Q: The target is FAD synthase from Savagea.

Target sequence: MKVYGENELDLDGAIVTIGAFDGLHRGHQQLIQKAQQRAELWGVPLVVYTFDPPPKVFFQNKQLLTPLEEKCQFLRNMQVDYTIFARFDEKYAARSAEKFIEELQRLRPMEVWVGDDFKFGKDQRGTAHMLREHFCTHEFEEITCRAGLRISSSRIRELLEKNQQALANDLLNREAVAMIRGK

Starting minibinder: MSDEELRRFARELAEREGPVVERAIERERRKYGDVDVDEALEGMAIKFAKSELIDERGHLPTEAELREYFAKRGFSFERAKEREAEAAVRRLQ

Modelled complex:
Amino acid sequence: MKVYGENELDLDGAIVTIGAFDGLHRGHQQLIQKAQQRAELWGVPLVVYTFDPPPKVFFQNKQLLTPLEEKCQFLRNMQVDYTIFARFDEKYAARSAEKFIEELQRLRPMEVWVGDDFKFGKDQRGTAHMLREHFCTHEFEEITCRAGLRISSSRIRELLEKNQQALANDLLNREAVAMIRGK
Amino acid sequence: MSDEELRRFARELAEREGPVVERAIERERRKYGDVDVDEALEGMAIKFAKSELIDERGHLPTEAELREYFAKRGFSFERAKEREAEAAVRRLQ
Repeated sequence: MKVYGENELDLDGAIVTIGAFDGLHRGHQQLIQKAQQRAELWGVPLVVYTFDPPPKVFFQNKQLLTPLEEKCQFLRNMQVDYTIFARFDEKYAARSAEKFIEELQRLRPMEVWVGDDFKFGKDQRGTAHMLREHFCTHEFEEITCRAGLRISSSRIRELLEKNQQALANDLLNREAVAMIRGK
Repeated sequence: MSDEELRRFARELAEREGPVVERAIERERRKYGDVDVDEALEGMAIKFAKSELIDERGHLPTEAELREYFAKRGFSFERAKEREAEAAVRRLQ
């Protein structure tokens, strides 16, 4: 797996999936796996575009669910070809939605895969609708756990705050986030 | 099965696959030069079948599942494989 920062990668075709992927929970894993199947189908590389730190960690001082090193290793084990770790700082957060689209165009995406509420660019003005104006864009459907509940990083953080680590581990499909920080 | 029937079938599958097909053909043209659209679609028929089966079953299909897919619809898997192989030969030149 090759790792890049923002505006460092040019390709002649890819499947691109975009997200904060904080926690790499079952829902994130399903999205990345779907994108991997599409990349294999079309014989193009899979690019995971993600952020360091995740935007909610930067803006809201939320608990980091997955350390950068662990996120990188998890993506390598999923046979991701390229990962972009965009440095999410004040300068990057001020980038327009249009600048993000210009960056993605350098990859020549055949398909773009995002979660159903994905937002991007300054003040979250970028939406999946805007992506569809430029790319063949798919919003991955509702991501649910085995009990049929929605999986989200916010729900996982709530469970950890309430000391419900067994349920948080189930949604993460691995050990609890607090233990991840100590690993 | 006639060549026209395979061509019609491949176009039908491509339409169900959606706008990604146009991007795939554009990429073929950039990498390998001029491409006849109908020949490209015929060479992708197995990919289109795989795409539909992945959506239905959640995993990559076996060859047996692909043979069943084509047989159920009255089309030759062997003919589709020949077209895929012909497309692959063009890419080497």

A: All structures and binding outcomes here are computed, not measured.

Q: Is the binder's E17D variant tighter or looser than the starting design?

A: Looser, by prediction. In helix 1, binder E17 forms a salt bridge with target R38 and rests against target W42, while D17 holds no lasting contact. Aspartate keeps the charge but is one carbon shorter, so reach probably matters. E17 stays.

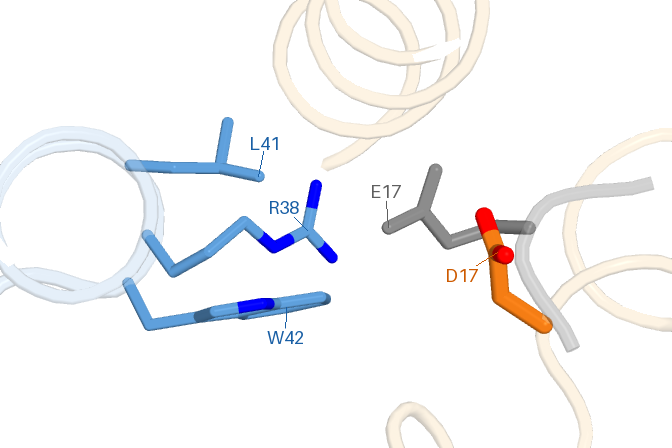
E17D, with the old side chain gray, the new one orange, and target R38, L41 and W42 blue. Each close-up shows one of several predicted models, with close polar atoms joined by dashes; the text follows the consensus of the predictions, so the two can differ.

Q: Does V20K with G58E reduce affinity?

A: Yes, predicted affinity falls sharply, and both are dropped. Binder V20, in helix 2, nestles against target W42, M110 and E111, while binder loop residue G58 grazes target Q37. The variant cannot be placed reliably on the target. Lysine may suit that largely nonpolar patch poorly, but neither replacement is tested alone.

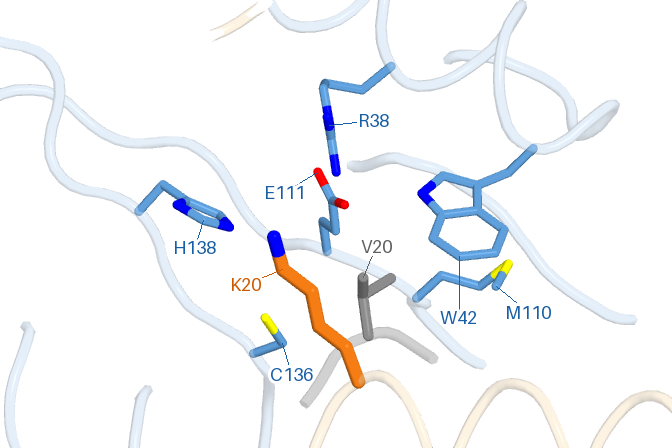
V20K, with target residues including W42, M110 and E111.

Q: What happens to binding with R23Q and M44Q?

A: It is predicted to go far down, with no dependable bound arrangement. Binder R23 in helix 2 lies against target M110, and binder M44 in helix 3 brushes target W42. Glutamine may offer too little nonpolar surface at either site. Neither replacement is kept.

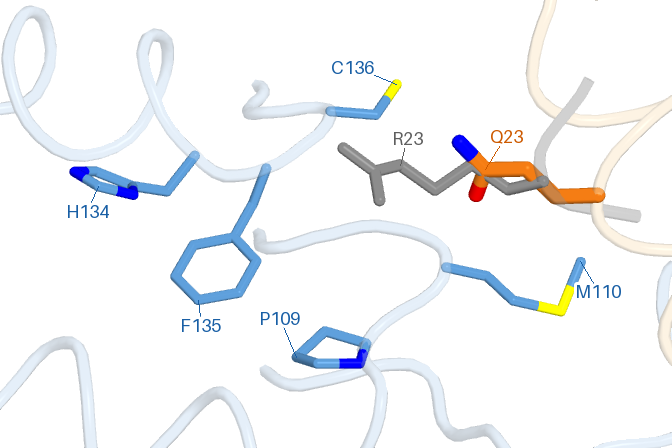
R23Q, with target residues including P109, M110 and H134.

Q: Is R57L an upgrade?

A: No, it's a predicted sideways move, so R57 stays. Neither side chain at this helix 3 position engages the target consistently. Binder K50 gains contact with target L41, to no evident benefit.

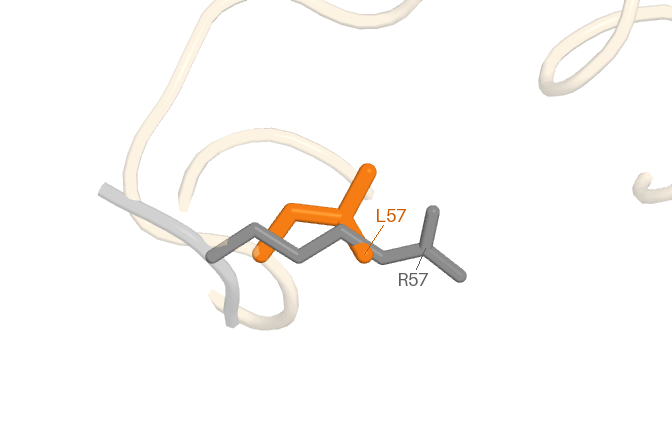
R57L, with no target residue near enough to show.

Q: Does F48V make a tighter or a looser binder?

A: Much looser, as modelled, and it is discarded. Binder F48 in helix 3 presses against target W42, whereas the variant has no trustworthy placement. The small valine probably cannot replace the aromatic ring, either against tryptophan or within the binder's own fold.

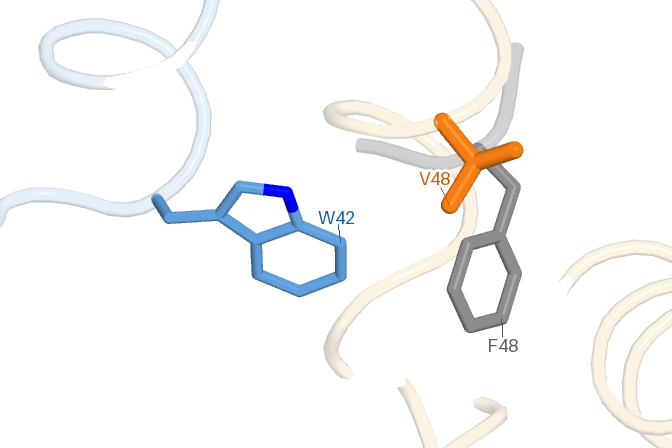
F48V laid onto the earlier design's pose, with target W42.

Q: Does L60M reduce affinity?

A: No, computed affinity increases, and M60 is carried forward. In a binder loop, L60 only skims target E40, and M60 makes no persistent contact in this variant. The contacts don't explain the gain.

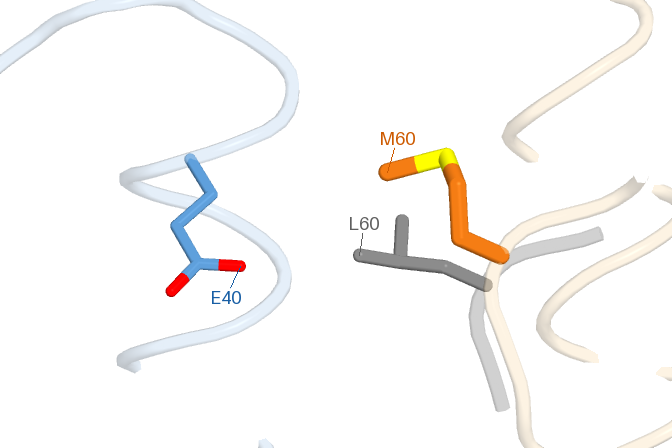
L60M, with target E40.

Q: What happens to binding when D34P is added?

A: It is expected to go up, so P34 joins the best design so far. Neither residue at this binder loop position has a stable target contact. Proline might stiffen the loop, but that is conjecture.

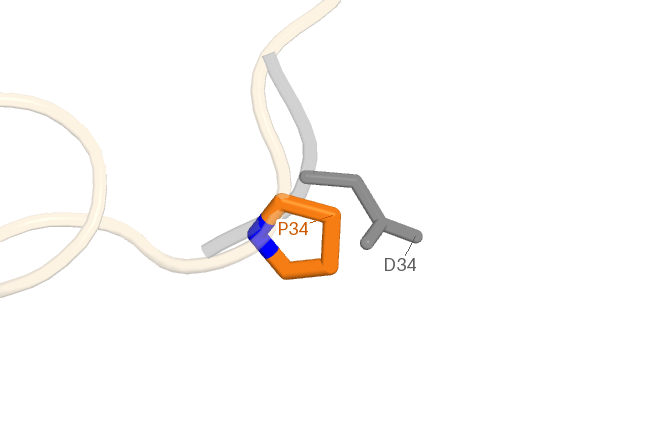
D34P, with no target residue within drawing distance.

Q: Is A24N an upgrade over that design?

A: No, it's a predicted downgrade, and A24 remains. This helix 2 alanine sits against target W42. Asparagine keeps that contact and also reaches target M110, but its larger, polar amide may be costly to bury between nonpolar side chains.

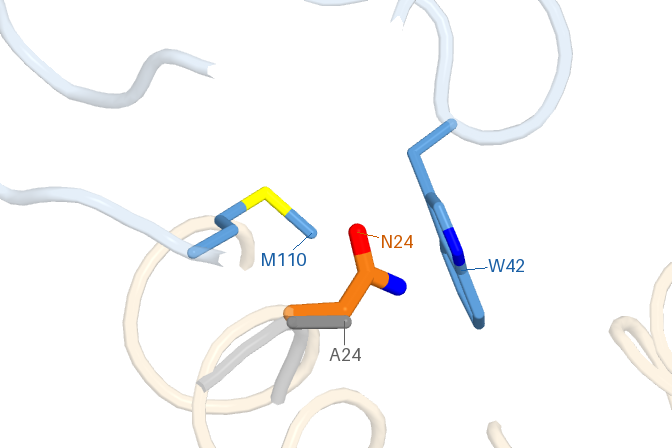
A24N, with target W42 and M110.

Q: Is the G58Q variant tighter or looser?

A: Neither; modelled affinity matches the best design so far. Glycine and glutamine in this binder loop both just graze target Q37, so the added side chain seems to contribute little. G58 stays.

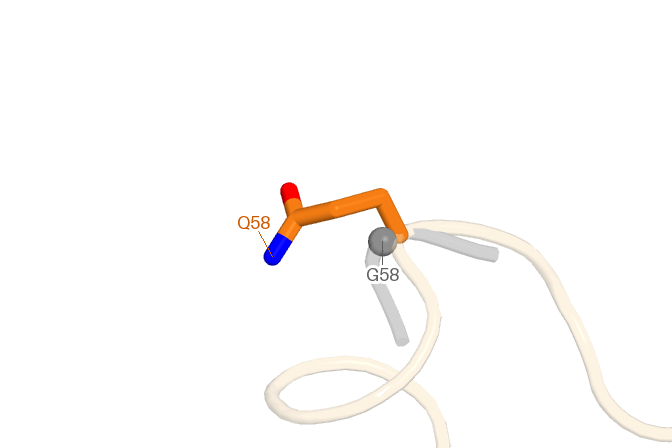
G58Q, with no target residue close enough to draw.

Q: Does V20L with A24S reduce affinity?

A: Yes, predicted affinity drops steeply, and neither is kept. Binder L20 retains valine's partners and adds target C136, while binder S24 still meets target W42. Elsewhere, gains include a hydrogen bond from binder R23 to target P109's backbone, and losses include binder K47's packing against target W42. The contacts give no clear cause, though extra bulk or a buried hydroxyl could spoil a snug fit.

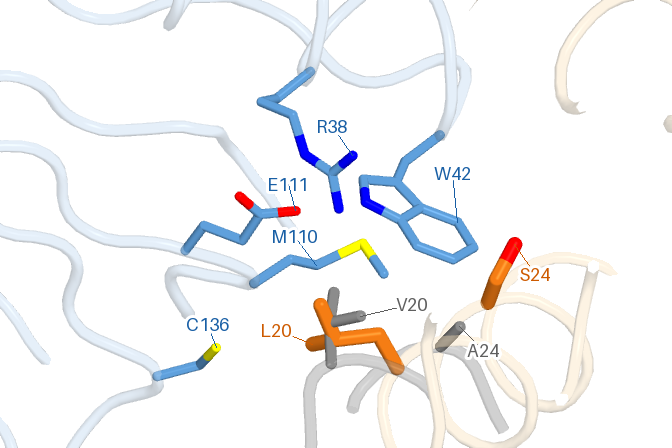
V20L and A24S, with target residues including W42, M110 and C136.

Q: What happens to binding with P19E and K31R?

A: It is predicted to go up, and both helix 2 replacements are carried forward. Binder E19 lies against target C136, as proline does. Binder K31 hardly reaches target D12, but R31 forms a salt bridge with it, plausibly through arginine's longer reach. Removing proline may also affect the helix, so the credit cannot be assigned.

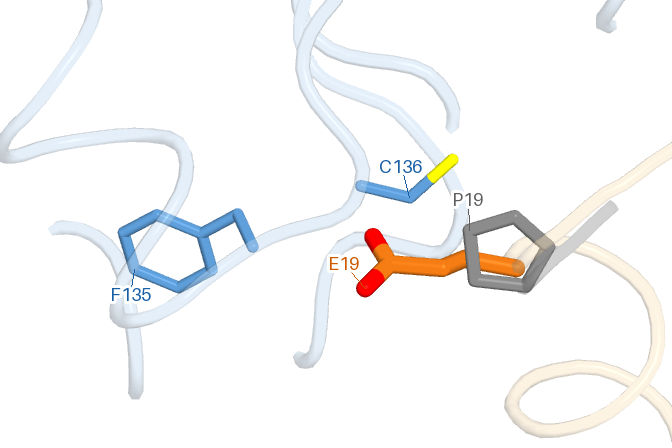
P19E, with target F135 and C136.

Q: Is K47G an upgrade?

A: No, it's a computed downgrade, so K47 stays. In helix 3, this lysine hydrogen-bonds to target L41's backbone and lies along target L41 and W42. Glycine instead makes a backbone hydrogen bond to target Q37, and the binder shifts, rearranging helix 2's contacts. The lysine side chain probably helps seat the binder, and glycine may also loosen the helix.

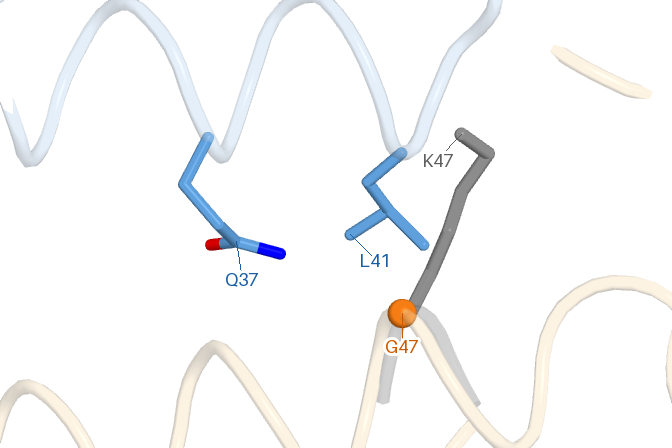
K47G, with the old binder laid onto the new pose beside target Q37 and L41.

Q: Is the E19V variant tighter or looser?

A: Looser in the prediction, so E19 is retained. Both side chains touch target C136, but binder F48 loses its contact with target W42. The local contacts don't explain this, though branched valine may suit the start of a helix less well than glutamate.

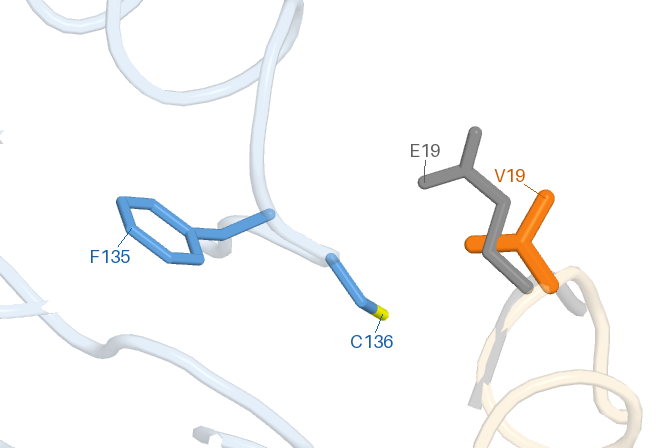
E19V, with target F135 and C136.

Q: Does R23W with R30A reduce affinity?

A: Yes, modelled affinity decreases, and both arginines stay. Binder W23 keeps target M110, spreads onto target G13 and P109, and hydrogen-bonds to the latter's backbone. Further along helix 2, A30 gives up R30's salt bridge with target D12 and its packing against the like-charged target R108. That loss may outweigh the added surface, although tryptophan could itself be unfavorable.

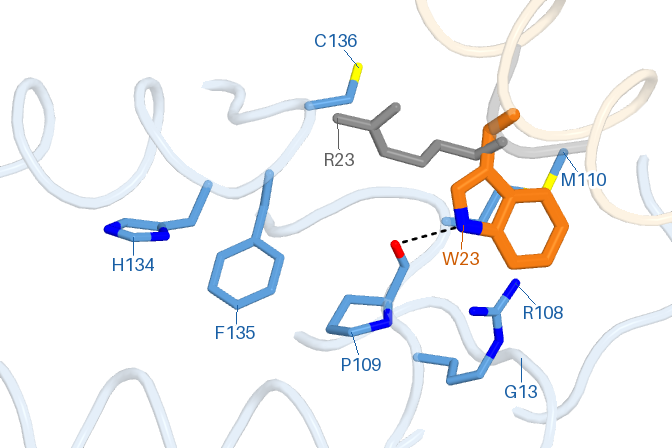
R23W, with target residues including G13, P109 and M110.

Q: What happens when E17D is made on the best design so far?

A: Predicted binding goes far down, so E17 stays. Binder D17 only brushes target R38, losing the salt bridge and the contact with target W42. Binder M44 and F48 also part from W42. New hydrogen bonds from binder E19 and R23 to the target backbone at C136 and H134 apparently don't compensate, again suggesting that glutamate's length matters.

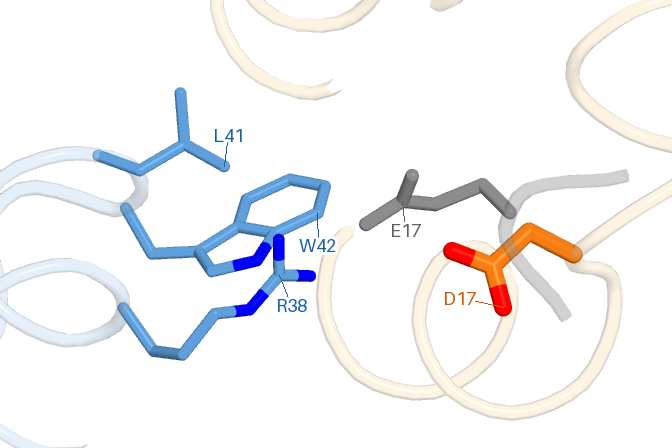
E17D, with target R38, L41 and W42.

Q: Is R30W an upgrade?

A: No, it's a predicted downgrade and is set aside. Binder W30 rests against target D12 and R108, but cannot form arginine's salt bridge with D12. That charge pair seems worth more than relief from the neighboring positive charge of R108.

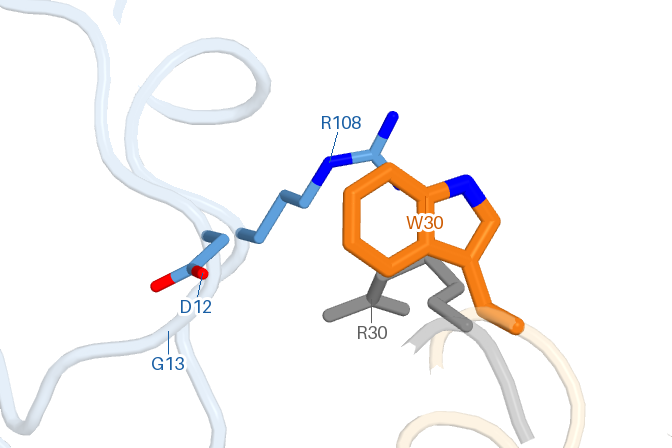
R30W, with target D12, G13 and R108.

Q: Is the R31Y variant tighter or looser?

A: Looser, as computed, so R31 stays. Binder Y31 touches target D12 and hydrogen-bonds to it, but the salt bridge is gone. A neutral hydroxyl is probably a weaker partner for this carboxylate than arginine.

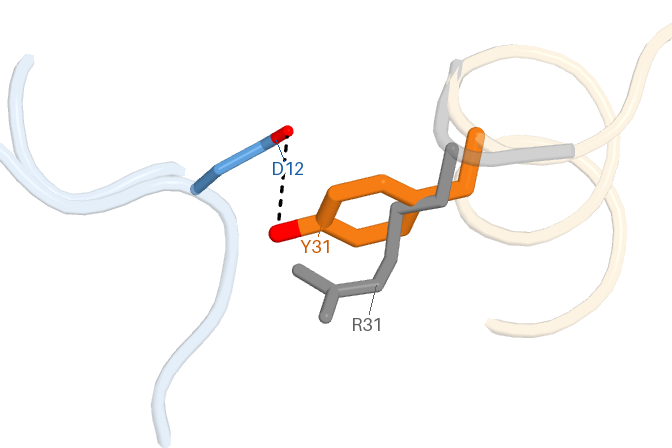
R31Y, with target D12.

Q: Which design is best overall?

A: The one carrying P19E, K31R, D34P and L60M, which is predicted to bind far better than the start and has a confidently modelled interface.

Its sequence: MSDEELRRFARELAEREGEVVERAIERERRRYGPVDVDEALEGMAIKFAKSELIDERGHMPTEAELREYFAKRGFSFERAKEREAEAAVRRLQ

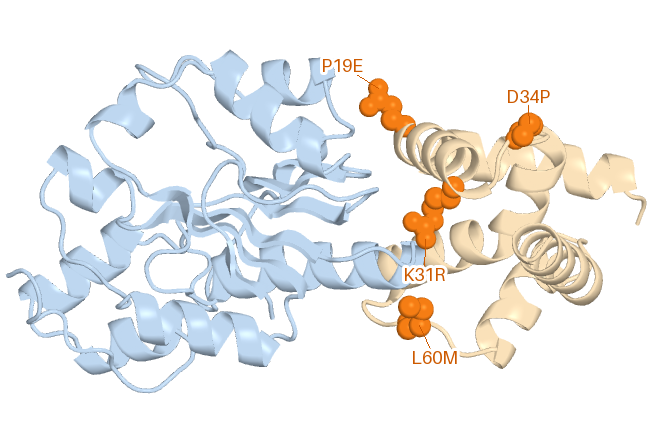
The whole final complex, with the target pale blue, the binder pale orange, and side chains that differ from the start as orange spheres.

Q: What does this target want from a binder?

A: The predictions favor close packing around target W42, supplied by binder E17, V20, A24, M44, K47 and F48. They favor a tiny side chain at binder position 24, an aromatic ring at 48, and lysine at 47 to reach target L41. Valine is preferred at 20, although its alternatives appear only in paired replacements.

Around that patch, they favor long, complementary charged side chains: binder E17 for target R38, and binder R30 and R31 for target D12. Binder E19, P34 and M60 are also preferred, for reasons the contacts leave unclear, though M60 does rest against target E40 in the final model.

They disfavor shortening binder E17, trimming K47 or F48, putting valine at 19, crowding target W42 with larger or more polar residues at 20 and 24, and trading the salt bridges to target D12 for aromatic contacts.